# Design review: a nanobody against a SWIM-type domain protein

An aspartate on a strand, facing the nanobody's CDR2, is the landmark of this site. The target is a SWIM-type domain-containing protein from a Candidatus Verstraetearchaeota archaeon, possibly a single domain of it, and the binder is a 113-residue nanobody (VHH).

Target sequence: MRDYSENVEVLLKVREELERAGDLKAKVKELERRFGTRIIKGYEAAIEGCVKKYKFMPSGRVVWIVVGKEREYLVYPLTYCHCEDFYLNVVIRGKVEGCYHIFAQMIADILKKYDEVVADDGSFFKFIKEWKKVIV

Starting nanobody: DVQLQASGGGSVQAGGSLRLSCVASQNLDSSYSLGWYRQVPGSQRERVALINSAGTSYAGSVEGRFTISRDNAKNSIYLQMNNLKPEDSAVYYCRALGRRYYWGQGTQVTVSS

Numbering runs sequentially along each chain and follows no antibody scheme. All structures and binding effects here are computed, and would need confirming by experiment.

At the start, the binder's N52 and S53 hydrogen-bond to that aspartate, target D115, while its R47 and L50 rest against target E48. CDR3 covers target C50 and V67 and forms salt bridges with target E70 and E72. Each candidate is made from the incumbent, the best design so far, and judged against it.

## CDR1 and CDR3 around target G49 and C50

Predicted binding by the S33D candidate trails that of the starting design. The binder's S33, in CDR1, only grazes target E48, G49 and D115, and the aspartate version has no reliable placement on the target. A carboxylate so near acidic side chains may be repelled, or may simply lack room.

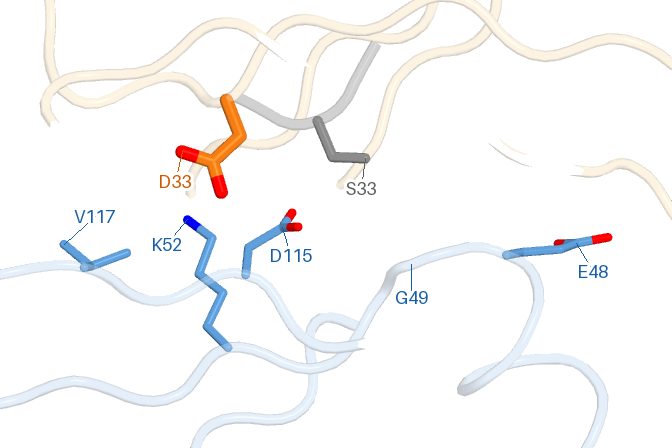
S33D near target E48, G49 and D115, with the old side chain gray, the new one orange and target residues blue. Dashes in these pictures mark polar contacts in a single prediction; some don't hold up in repeat predictions, and the text doesn't count them.

L97V with G98P is predicted to impair binding severely. In the incumbent's CDR3, L97 lies against target C50 and V67, and the G98 backbone hydrogen-bonds to target K52. The candidate cannot be placed with confidence. Valine has less reach and proline constrains the backbone, so either could disturb the loop.

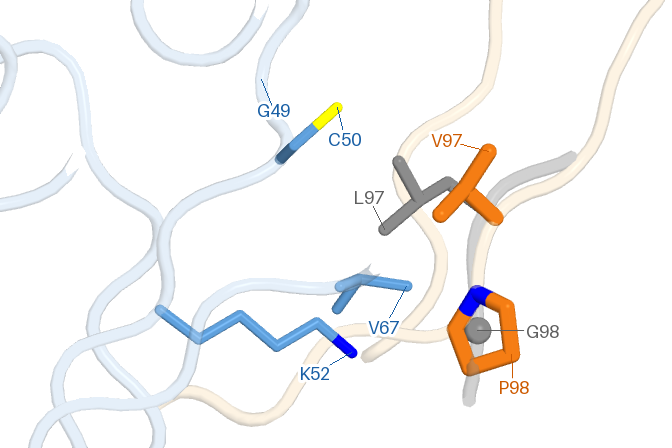
L97V and G98P, laid onto the incumbent's pose, beside target C50, K52 and V67.

For S33Y with L97I, the computed consequence is a large loss of binding. No dependable pose emerges to show what becomes of the contacts. Tyrosine may crowd the space by target G49, and isoleucine, which branches closer to the backbone than leucine, may fit target C50 and V67 less well.

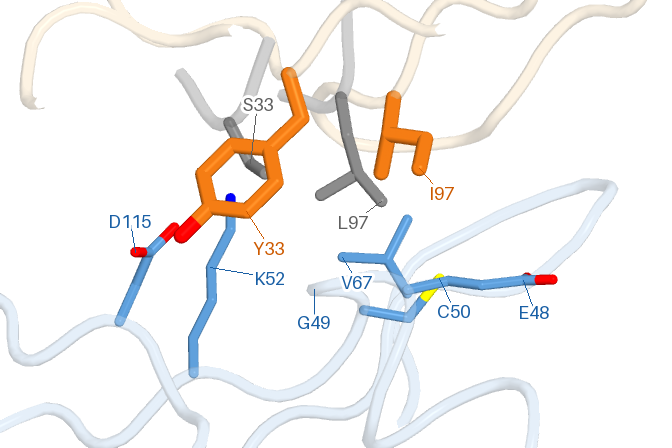
S33Y and L97I with target E48, G49, C50, V67 and D115.

## Target E48 and the strand carrying K52

L50R yields a binder predicted to be about equivalent to the incumbent, still the starting design, and is not kept. This CDR2 position trades packing against target E48 for a salt bridge with target D115, and the pose shifts. Binder S33 and Y37 gain hydrogen bonds while S31 and N52 lose theirs, so the changes may cancel.

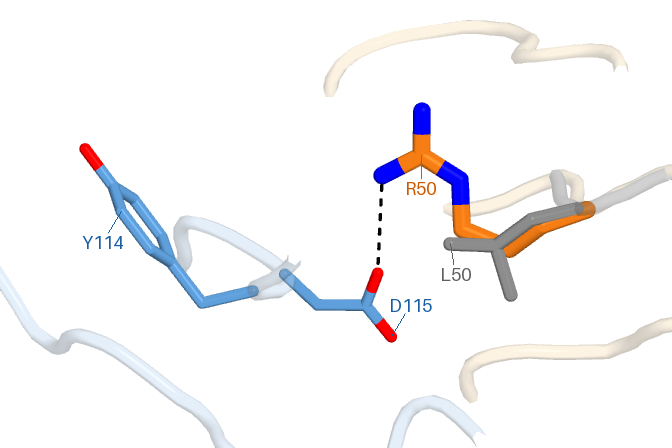
L50R beside target Y114 and D115, with the old binder laid onto the new pose.

G98N is a predicted gain for binding and is carried forward. The glycine's backbone hydrogen bond to target K52 disappears, and the asparagine only brushes target K52 and V67, so local contacts do not explain the result. The benefit may lie in the binder's framework, where Y37 now hydrogen-bonds to target E48 and R47 engages target E44 and I47, although binder S53 loses hydrogen bonds.

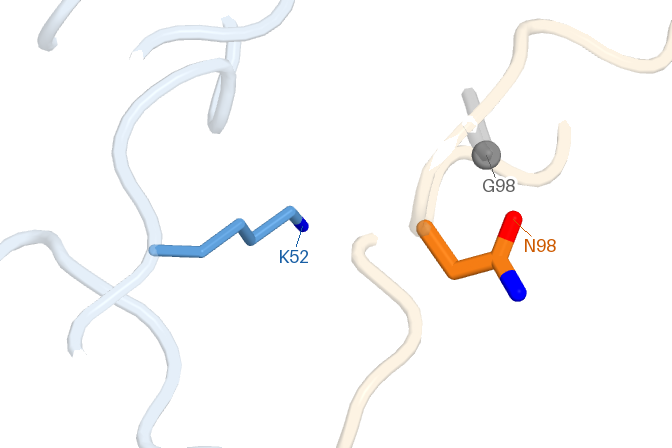
G98N next to target K52.

## CDR2 and target K113

Modelled binding by the N52H candidate falls far behind that of the incumbent. Binder N52 by now makes only glancing contact with target D115, and histidine leaves the complex without a trustworthy pose. So light a contact does little to explain so large a loss.

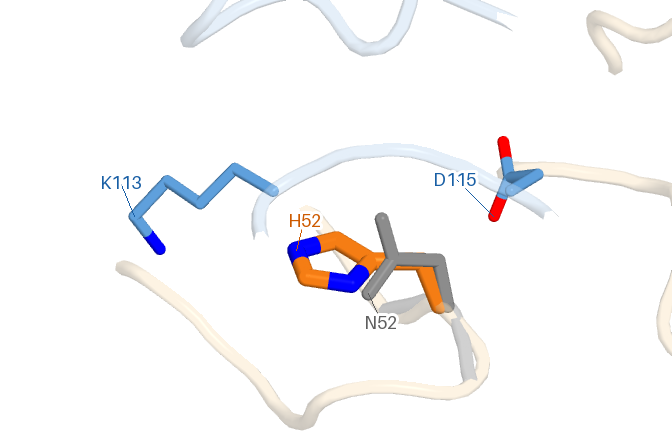
N52H, laid onto the incumbent's pose, near target K113 and D115.

N52H with S57D is predicted to improve binding, and both mutations join the incumbent. Binder H52 rests against target K113, and D57 forms a salt bridge with the same lysine, which serine scarcely reached. Binder S30 and S53 also gain hydrogen bonds along target Y114 to E116. Since N52H alone fares badly, S57D makes the difference in this background, perhaps by holding the lysine where the ring can meet it. S57D alone is untested.

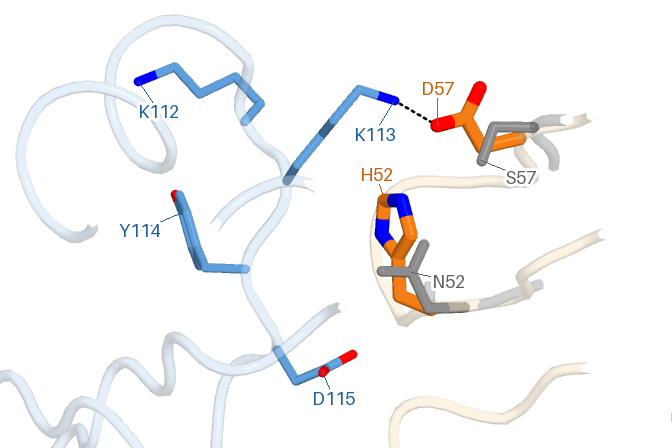
N52H and S57D along target K112, K113, Y114 and D115.

## The CDR loops along target K113 to V117

Pairing Y32R with N98Q brings a large predicted loss in complex formation. Binder R32 presses against target D115, which tyrosine only skimmed, and the Q98 backbone hydrogen-bonds to target K52. Other hydrogen bonds form too, but binder S31 loses its hold on target K52 and V117, and S30 its bond to target E116. The rearrangement of CDR1 may cost more than the new contacts return.

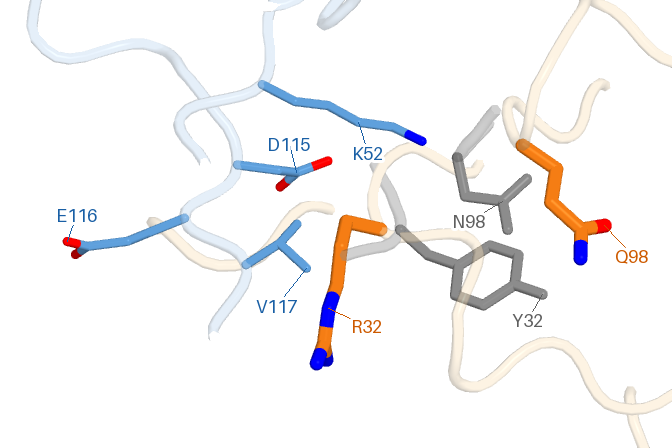
Y32R and N98Q with target K52, D115, E116 and V117.

S33E with H52L is expected to yield a much looser binder. In the incumbent, S33 sits against target G49 and H52 against target K113; the candidate has no convincing pose. Glutamate adds bulk and negative charge near the target's acids, while leucine removes the ring beside the lysine. Either could be responsible.

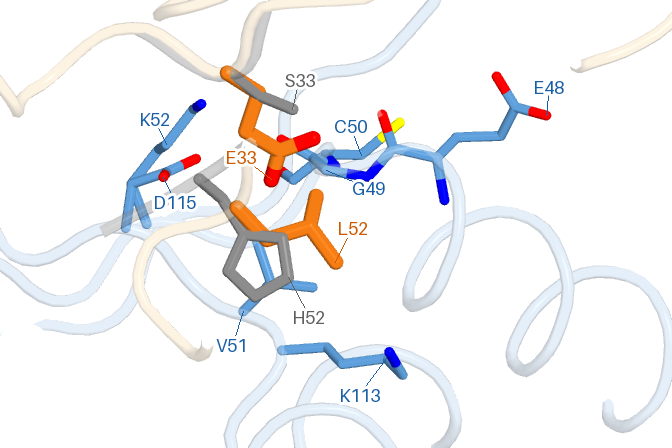
S33E and H52L, laid onto the incumbent's pose, near target E48, G49, K113 and D115.

D57F with Y101H is a large computed loss for binding. Binder F57 finds target I47 but gives up the salt bridge to target K113. In CDR3, H101 keeps faint contact with target V67 and G68 and no longer reaches C50. The result fits the idea that binder H52 needs D57, though Y101H may contribute.

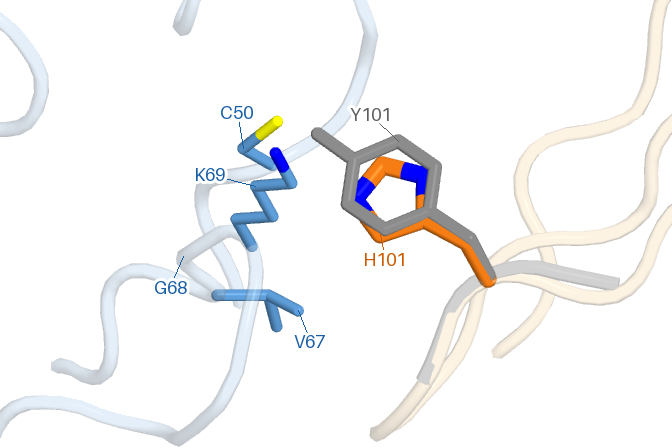
Y101H beside target C50, V67, G68 and K69.

Predicted binding by the candidate with S31D and S53N lags far behind the incumbent's. Binder D31 still meets target V117 but loses the backbone hydrogen bond to target K52. Binder N53 merely grazes target Y114, D115 and E116, where serine made hydrogen bonds. These polar losses plausibly outweigh new packing between binder Y101 and target V67.

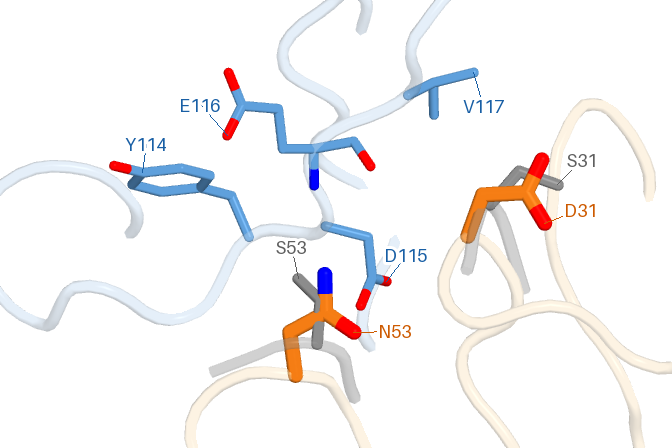
S31D and S53N along target Y114, D115, E116 and V117.

## CDR3 and the surface around target V117

N98L is expected to make little difference to binding, and the incumbent stands. Leucine reaches target V117, while binder L97 gains contact with target G49 and R99 with target F127. Binder S30 loses its hydrogen bond to target E116, which may offset the added packing.

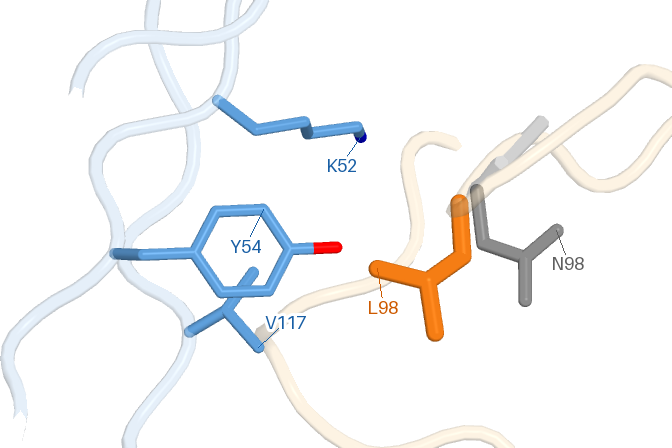
N98L near target K52, Y54 and V117.

For S31K with N98Y, the predicted consequence is a gain in binding, and this candidate becomes the incumbent. Binder K31 keeps serine's backbone bond to target K52 and its contact with target V117, which Y98 now also covers. The surrounding changes resemble those of N98L, with binder L50 also reaching target I47. A broad ring and lysine's long aliphatic stem may suit the valine, but neither mutation is tested alone.

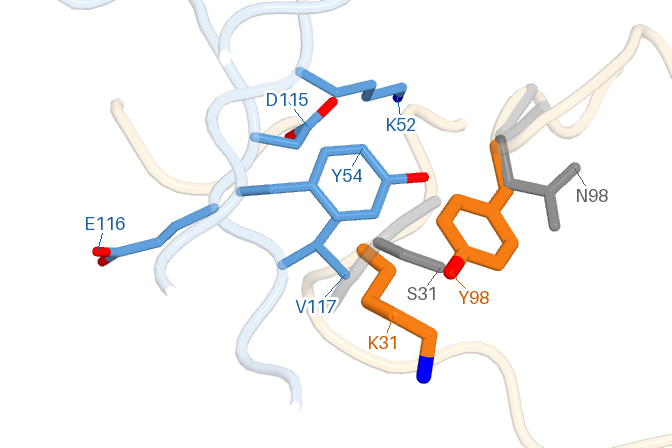
S31K and N98Y with target K52, Y54 and V117.

Y98K with R100K yields what is modelled as a far looser binder. The incumbent's Y98 lies against target V117 and its R100 just reaches target V67; the candidate cannot be reliably positioned. Putting a positive charge near target K52 in place of the ring is a plausible cause, although R100K cannot be cleared.

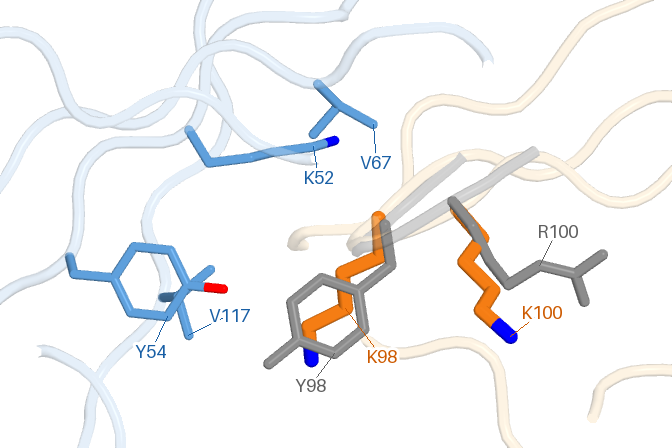
Y98K and R100K, laid onto the incumbent's pose, near target K52, Y54, V67 and V117.

## Target I47 to G49 and the neighbouring strands

S33Q with L50Y is a large predicted loss for binding. Binder Q33 hydrogen-bonds to target D115 and the G49 backbone, but the pose shifts and position 50 leaves target I47 and E48. Despite further new bonds, binder K31 loses target K52 and V117, and R47 loses its salt bridge to target E44. Accommodating glutamine may pull the binder off its established contacts.

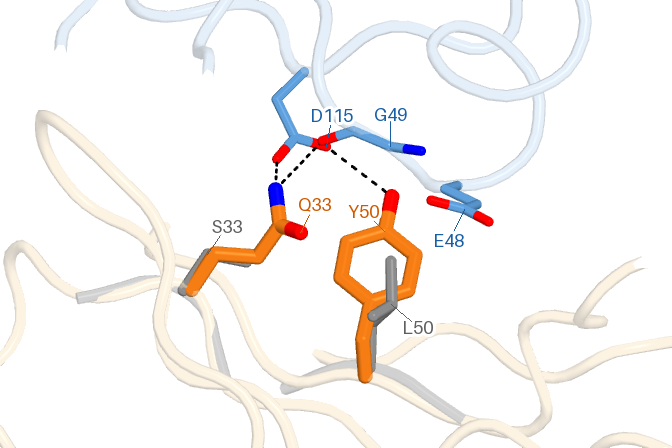
S33Q and L50Y near target E48, G49 and D115, with the old binder laid onto the new pose.

Computed binding by the K31Y candidate trails that of the incumbent. Tyrosine preserves the backbone bond to target K52 and the packing against target V117, while binder L50 loses contact with target I47. The local contacts leave the result unexplained, though lysine's charge may suit nearby target D115 and E116.

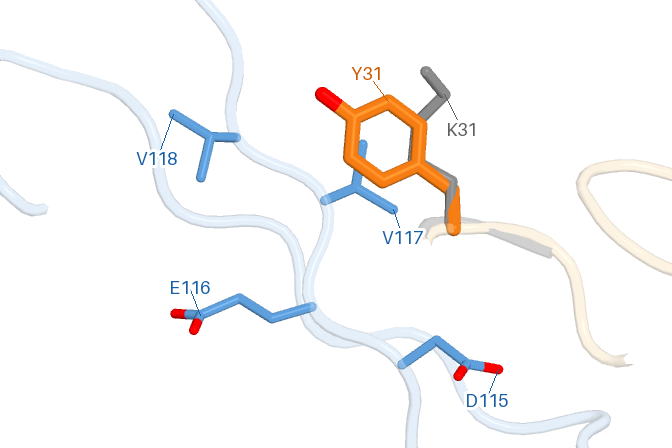
K31Y along target D115, E116, V117 and V118.

L50Y alone is predicted to impair binding. Tyrosine covers target I47 and E48 as leucine does, but binder R47 loses its salt bridge to target E44 and L97 its contact with target G49. The rigid ring may keep neighbouring parts of the interface from closing.

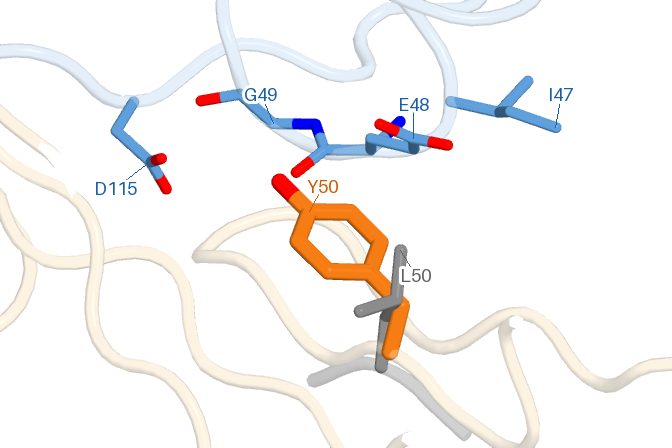
L50Y beside target I47, E48, G49 and D115.

Combining S33Q with Y98V brings a large expected loss of binding. No credible pose remains to replace the incumbent's contacts with target G49 and V117. Glutamine may again be too large at position 33, and valine offers less surface than tyrosine, but their effects cannot be separated.

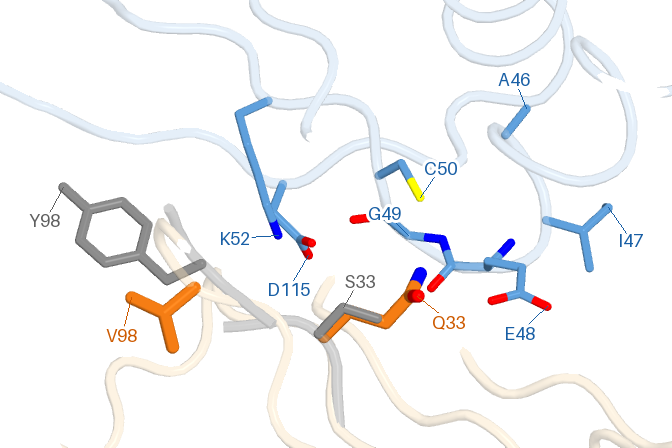
S33Q and Y98V, laid onto the incumbent's pose, with target E48, G49, K52 and D115.

## The interface as a whole

The best design is the incumbent carrying S31K, N52H, S57D and G98Y relative to the start. It is predicted to bind far better than the starting nanobody, and its interface is modelled with confidence.

Final nanobody: DVQLQASGGGSVQAGGSLRLSCVASQNLDSKYSLGWYRQVPGSQRERVALIHSAGTDYAGSVEGRFTISRDNAKNSIYLQMNNLKPEDSAVYYCRALYRRYYWGQGTQVTVSS

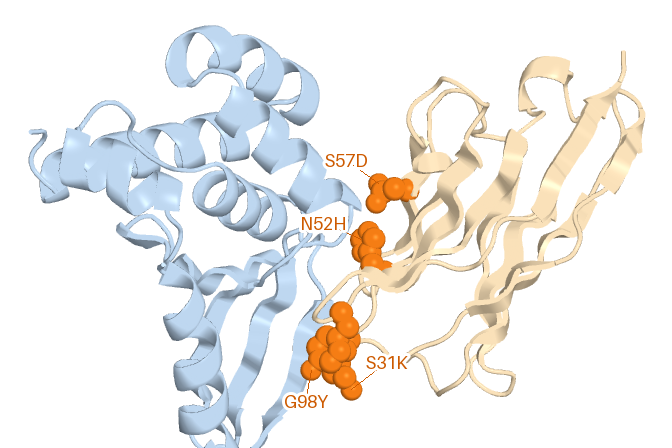
The final complex, with the target pale blue, the binder pale orange and side chains that differ from the start as orange spheres.

The predictions favor matching the target's charges: binder D57 with target K113, R47 with target E44, and R99 with target E72 and E130. Of these binder positions, only 57 is probed by mutation. Histidine at binder position 52 is favored only alongside D57, so the two are best treated as a unit.

For packing, the favored design has leucine at binder position 50 against target I47 and E48, and leucine at 97 over target G49, C50 and V67. Binder K31 and Y98 together cover target V117, with the K31 backbone bonded to target K52. Serine appears to suit binder position 33, against target G49, and position 53, bonded to the target Y114 backbone.

The clearest thing to avoid is a larger side chain at binder position 33: every candidate with one is predicted to bind worse, though only S33D is tested alone. The predictions also disfavor tyrosine at 31 or 50 and, on evidence from paired mutations only, valine or isoleucine at 97. New hydrogen bonds and salt bridges do not by themselves signal an improvement here, and no candidate that gives up the backbone bond from binder position 31 to target K52 is predicted to bind better.